# Fitting a nanobody to a Clostridium Mor domain protein

The surface this nanobody covers combines a helical patch around an exposed tryptophan with neighbouring loops, and it is rich in lysine and arginine. It belongs to a Mor transcription activator domain-containing protein from Clostridium.

Target sequence: MNITKEDFNGVYSIIFESIGEEVTREIHSNFKGQQFNFPKRLYSKEYVIRYLKEKYDGSNVRQLAKELDYSERWLQAIINRENIKNKS

Starting nanobody: QVQLQESGGGLVQPGSSLRLSCAASGFTFSEYDMAWVRQAPGKGPEWVSSIEDDGDLTWYATSVKGRFSISRDNPSKTLYLQMNSLRPEDSAVYYCARISQDPSSDEIDYRGQGTQVTVSS

Every structure and binding outcome described here is computed rather than measured. Residues are numbered sequentially along each chain, not by an antibody scheme. Each mutant is compared with the parent sequence, meaning the best design so far.

## 1. S to Y at position 105

The predicted effect of S to Y at position 105 is reduced target engagement. This CDR3 serine only grazes the target's S71, and with tyrosine the nanobody has no reliable placement. A large ring may not fit at this edge. Serine stays.

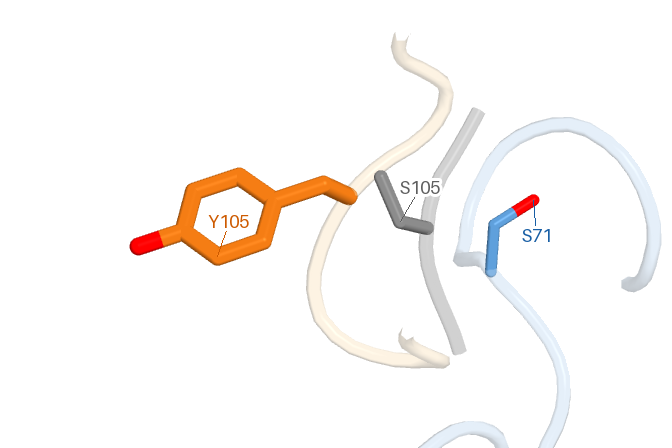
S to Y at position 105 near target S71, with the old side chain gray, the new one orange and target residues blue. Only one of the repeated predictions is pictured each time, with dashes for its possible hydrogen bonds; the text counts only contacts that most of the models share.

## 2. E to L at position 31

With E to L at position 31, the modelled grip on the target is tighter than before. The CDR1 glutamate has no consistent partner, whereas leucine rests against the target's N37. Trading an unpaired charge for packing plausibly helps. Binder D102 also loses a potentially repulsive approach to target D69, though this returns later. The mutant becomes the parent sequence.

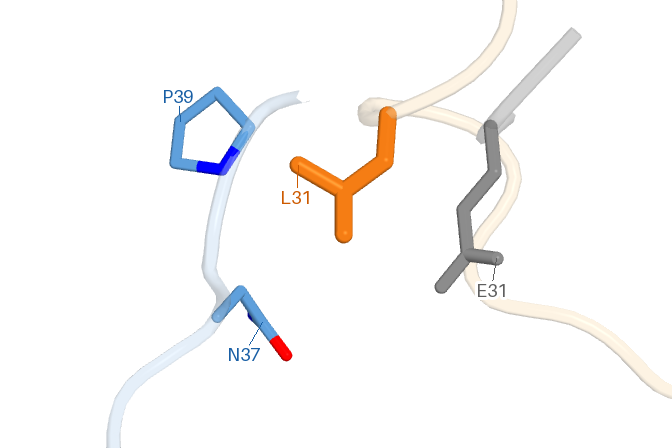
E to L at position 31, with target N37 and P39.

## 3. L to A at position 57

The binder carrying L to A at position 57 is predicted to fall far short of the parent sequence. In CDR2, leucine lies across the target's helical W74, A77, I78 and R81. Alanine's methyl group is probably too small to cover this largely nonpolar patch, and no convincing complex emerges. Leucine is retained.

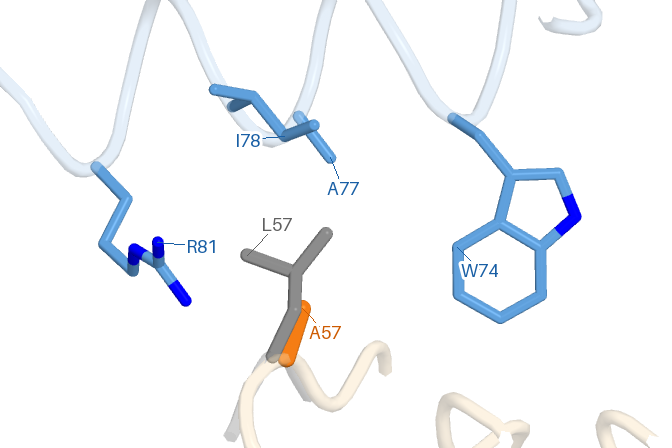
L to A at position 57, with target W74, A77, I78 and R81.

## 4. D to W at position 33

With D to W at position 33, the nanobody is expected to bind much less tightly. This CDR1 aspartate forms salt bridges with target K40 and R41, and both touches and hydrogen-bonds to target W74. Tryptophan removes the charge and adds bulk, either of which could explain why its binding mode is uncertain. Aspartate stays.

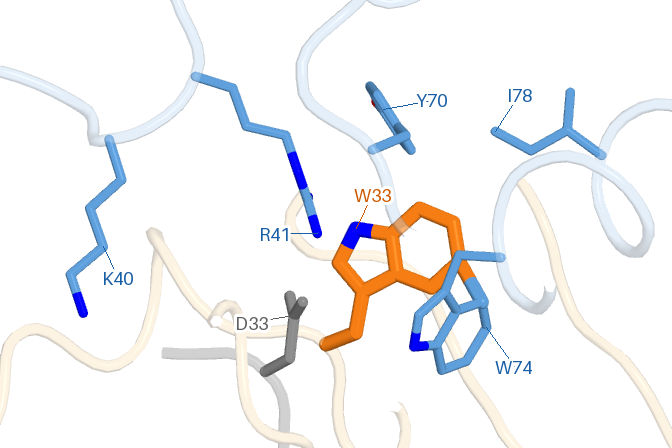
D to W at position 33, with target K40, R41, Y70, W74 and I78.

## 5. Q to L at position 101

The computed outcome of Q to L at position 101 is no real change in binding. Both side chains lean on the target's K40 from CDR3, suggesting that this contact does not need glutamine's polar amide. The parent sequence keeps glutamine.

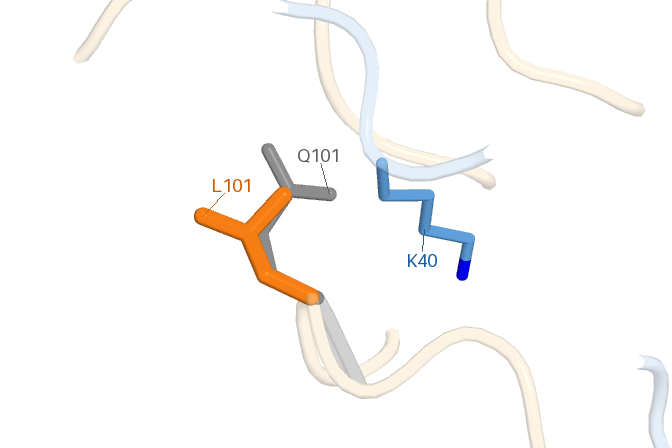
Q to L at position 101, with target K40.

## 6. E to F at position 52

Swapped into the parent sequence, E to F at position 52 boosts predicted binding. The CDR2 glutamate pairs with target R41 and K45 and touches W74. Phenylalanine gives up those salt bridges but packs against the same residues and target Y70. Its ring likely suits both the aromatic neighbours and the hydrocarbon stems of the basic side chains.

Nearby, binder D54 takes over the salt bridge to target K45 from binder D56, which now packs against that lysine. The nanobody's framework W47 also meets target R73. The substitution is carried forward.

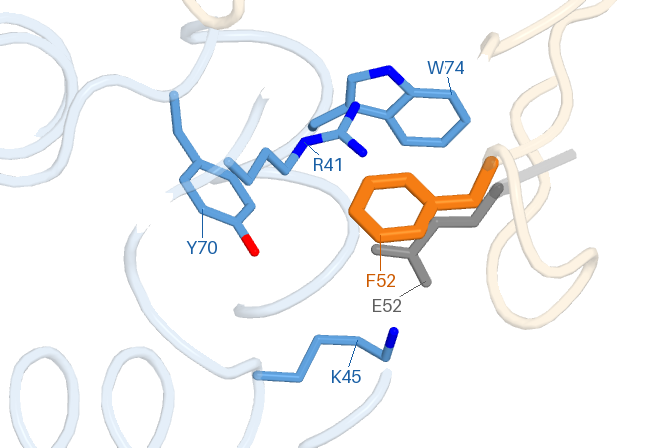
E to F at position 52, with target R41, K45, Y70 and W74.

## 7. L to K at position 57

The predicted effect of L to K at position 57 is sharply reduced engagement. Leucine's contacts with target W74, A77, I78 and R81 give way to a complex that cannot be modelled with confidence. Lysine has length, but would bring positive charge onto a nonpolar patch beside an arginine. Together with the alanine mutant, this suggests a need for hydrophobic bulk. Leucine stays.

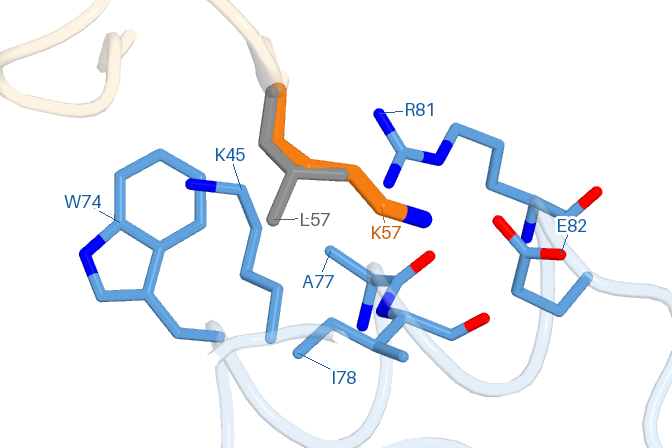
L to K at position 57, overlaid on the parent's pose, with target K45, W74, A77, I78, R81 and E82.

## 8. F to V at position 52

With F to V at position 52, the modelled grip is looser than before. Valine still touches target W74 but no longer reaches R41, K45 or Y70, probably because it is too short. Binder D33 also stops packing against target W74, and binder W59 leaves target N80. Phenylalanine is retained.

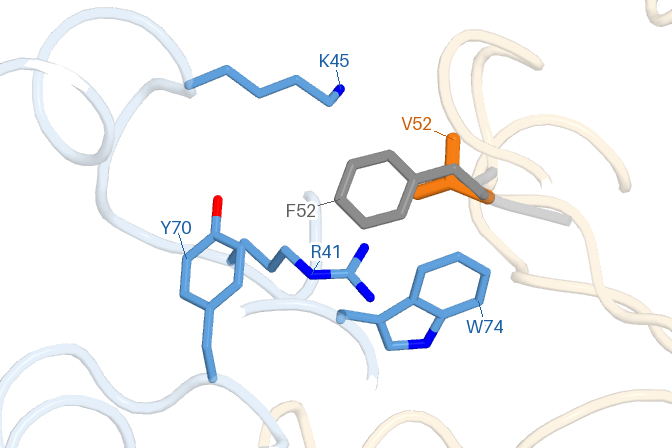
F to V at position 52, with target R41, K45, Y70 and W74.

## 9. D to R at position 56

The binder carrying D to R at position 56 is predicted to underperform the parent sequence by a wide margin. This CDR2 aspartate lies against target K45 and holds target R81 through a salt bridge and a backbone hydrogen bond. Arginine would likely repel both neighbours, and the mutant finds no dependable binding position. Aspartate stays.

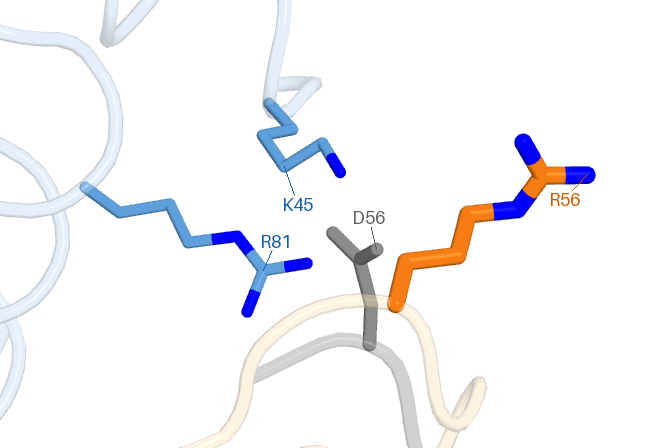
D to R at position 56, with target K45 and R81.

## 10. F to L at position 52

With F to L at position 52, the nanobody is expected to bind less tightly. Like valine, leucine keeps target W74 and loses R41, K45 and Y70. Binder D33 again loses its packing on target W74, while binder D56 trades packing for a salt bridge with target K45. Hydrophobicity alone seems insufficient without the broad, flat ring, and phenylalanine remains.

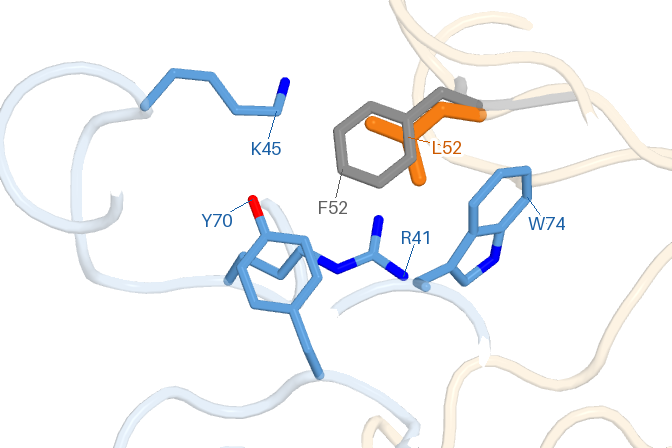
F to L at position 52, with target R41, K45, Y70 and W74.

## 11. D to R at position 33 and S to Y at position 104

The computed outcome of D to R at position 33 with S to Y at position 104 is a large loss of binding. No trustworthy complex results. Arginine reverses the charge facing target K40 and R41, while tyrosine enlarges a CDR3 serine that only brushes target D69, Y70 and S71. Repulsion and crowding are both plausible, but cannot be separated here. Neither substitution is kept.

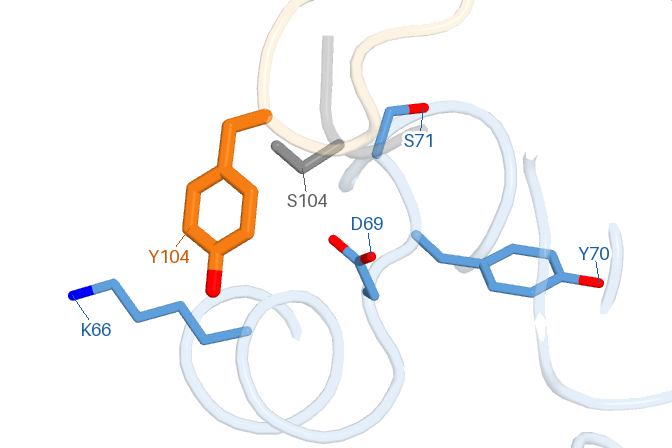
S to Y at position 104, overlaid on the parent's pose, with target K66, D69, Y70 and S71.

## 12. D to L at position 33

Swapped into the parent sequence, D to L at position 33 severely impairs predicted binding. Leucine is near aspartate in size but cannot form its salt bridges to target K40 and R41 or its hydrogen bond to W74. As with tryptophan, the nanobody's placement becomes uncertain, pointing to the missing carboxylate as the shared problem. Aspartate stays.

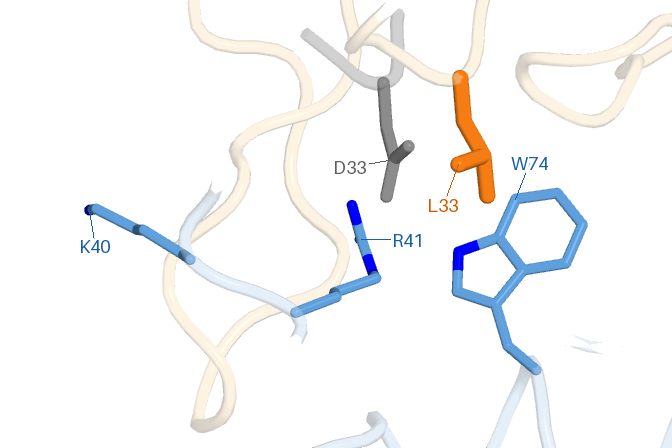
D to L at position 33, with target K40, R41 and W74.

## 13. W to Q at position 59

After W to Q at position 59, predicted engagement is comparable to that of the parent sequence. The CDR2 tryptophan spreads over target R73, Q76, A77 and N80. Glutamine contacts target R73, W74 and A77 and hydrogen-bonds to the R73 backbone, while binder D56 gains a salt bridge to target K45. These polar contacts may offset the lost ring. The parent sequence keeps tryptophan.

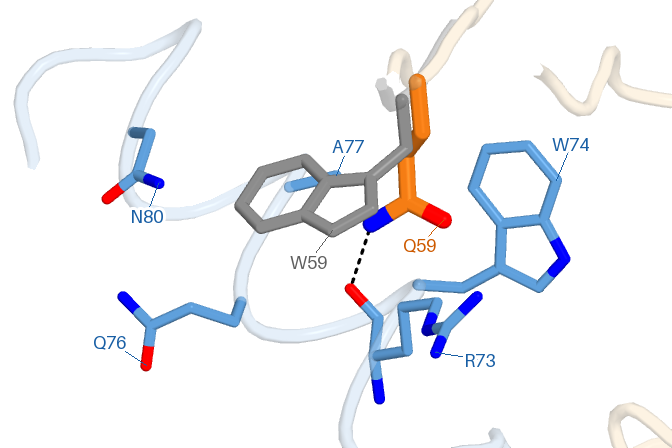
W to Q at position 59, with target R73, W74, Q76, A77 and N80.

## 14. D to T at position 106

With D to T at position 106, the modelled grip loosens. The CDR3 aspartate hydrogen-bonds to target S71 and lies against target R73, forming a salt bridge. Threonine preserves only the packing, so the polar interactions appear to matter. Aspartate is retained.

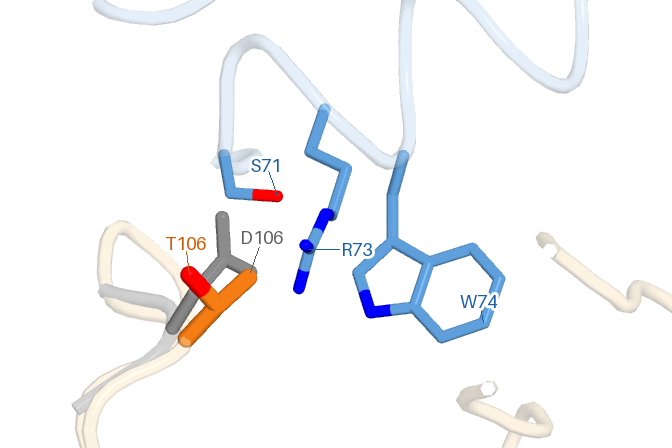
D to T at position 106, with target S71, R73 and W74.

## 15. I to F at position 51 and D to S at position 56

The binder carrying I to F at position 51 and D to S at position 56 is predicted to underperform the parent sequence. Either residue at 51 scarcely reaches target W74. Serine hydrogen-bonds to target K45 and keeps the backbone bond to target R81, but loses the salt bridge. Binder F52 and D54 also lose their contacts with K45, and binder W59 shifts from target Q76 to W74. The missing charge is a plausible cause, though an effect of position 51 cannot be excluded. Both substitutions are dropped.

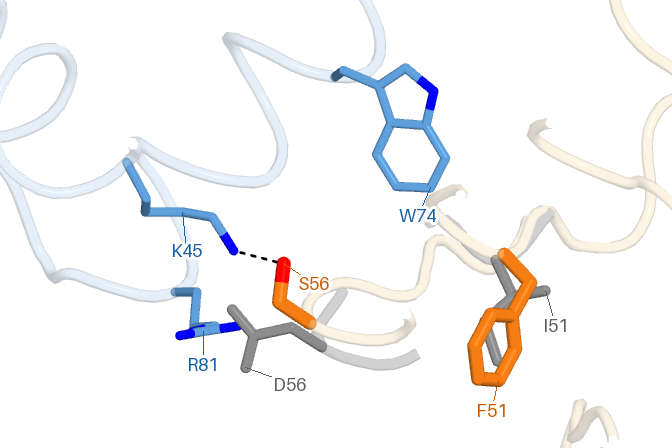
D to S at position 56 and I to F at position 51, with target K45, W74 and R81.

## 16. L to Q at position 31 and I to L at position 99

With L to Q at position 31 and I to L at position 99, the nanobody is expected to bind about as tightly. Glutamine replaces packing on target N37 with a hydrogen bond and adds a backbone bond to target K40, while CDR3 position 99 loses its faint touch on K40. Binder D56 pairs with target K45, and binder W59 leaves target Q76, A77 and N80. Position 31 may accept either way of meeting N37, although opposing effects could be cancelling. The parent sequence is unchanged.

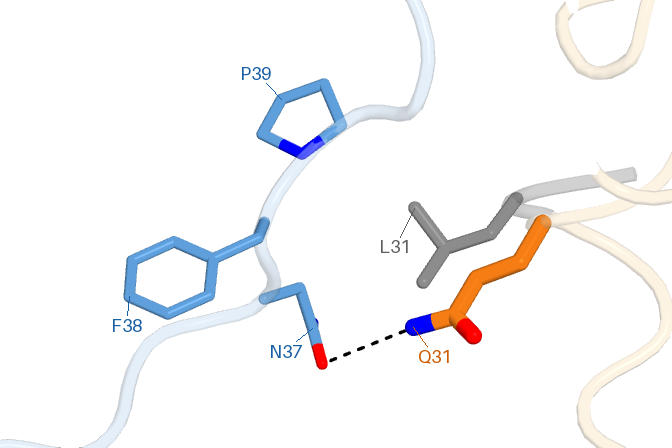
L to Q at position 31, with target N37, F38 and P39.

## 17. S to A at position 50 and S to G at position 100

The computed outcome of S to A at position 50 with S to G at position 100 is a gain in binding. In CDR2, alanine sits against target W74 as serine does, and in CDR3, glycine preserves the backbone hydrogen bond to target K40. Binder D56 gains the salt bridge to target K45 and binder W59 leaves target Q76, A77 and N80, but the previous mutant shows those shifts without improving. The contacts therefore do not explain the gain, and neither substitution can be credited alone. Both are carried forward.

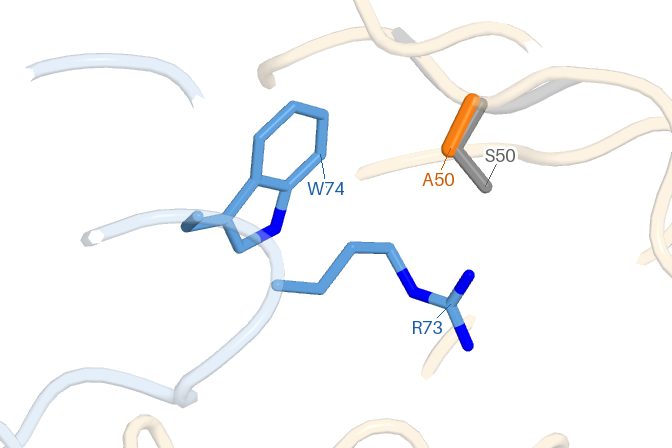
S to A at position 50, with target R73 and W74.

## What this target wants from a binder

The best design overall is mutant 17: QVQLQESGGGLVQPGSSLRLSCAASGFTFSLYDMAWVRQAPGKGPEWVSAIFDDGDLTWYATSVKGRFSISRDNPSKTLYLQMNSLRPEDSAVYYCARIGQDPSSDEIDYRGQGTQVTVSS

It carries L31, A50, F52 and G100 and is predicted to bind far better than the starting nanobody, with moderate confidence in the modelled interface.

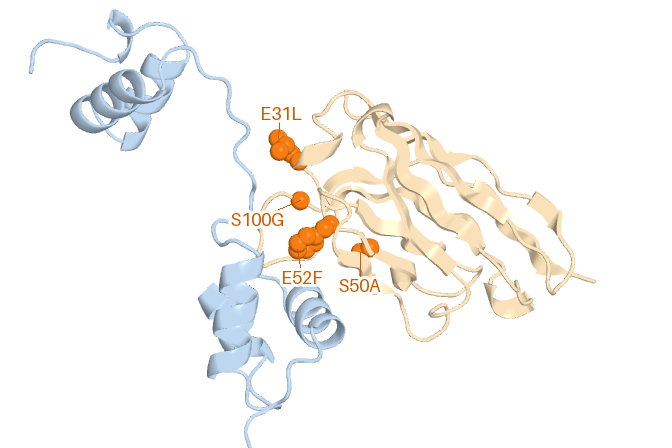
The final complex, with the target pale blue, the binder pale orange and side chains that differ from the start as orange spheres.

The predictions favor nonpolar packing around target W74, supported by acidic side chains facing the basic residues. On the binder, that means leucine at 57 against the helix and an aromatic ring at 52. It also means aspartates at 33 (for target K40, R41 and W74), 56 (for target K45 and R81) and 106 (for target S71 and R73). An uncharged residue at 31 that reaches target N37 is favored, as is the pairing of alanine at 50 with glycine at 100. Binder positions 59 and 101 tolerate the alternatives tried.

The predictions argue against replacing those aspartates, shrinking or charging position 57, using valine or leucine at 52, or placing tyrosine at 105. Charge matching has limits, too: at binder position 52, a well-packed ring is favored over a glutamate with salt bridges.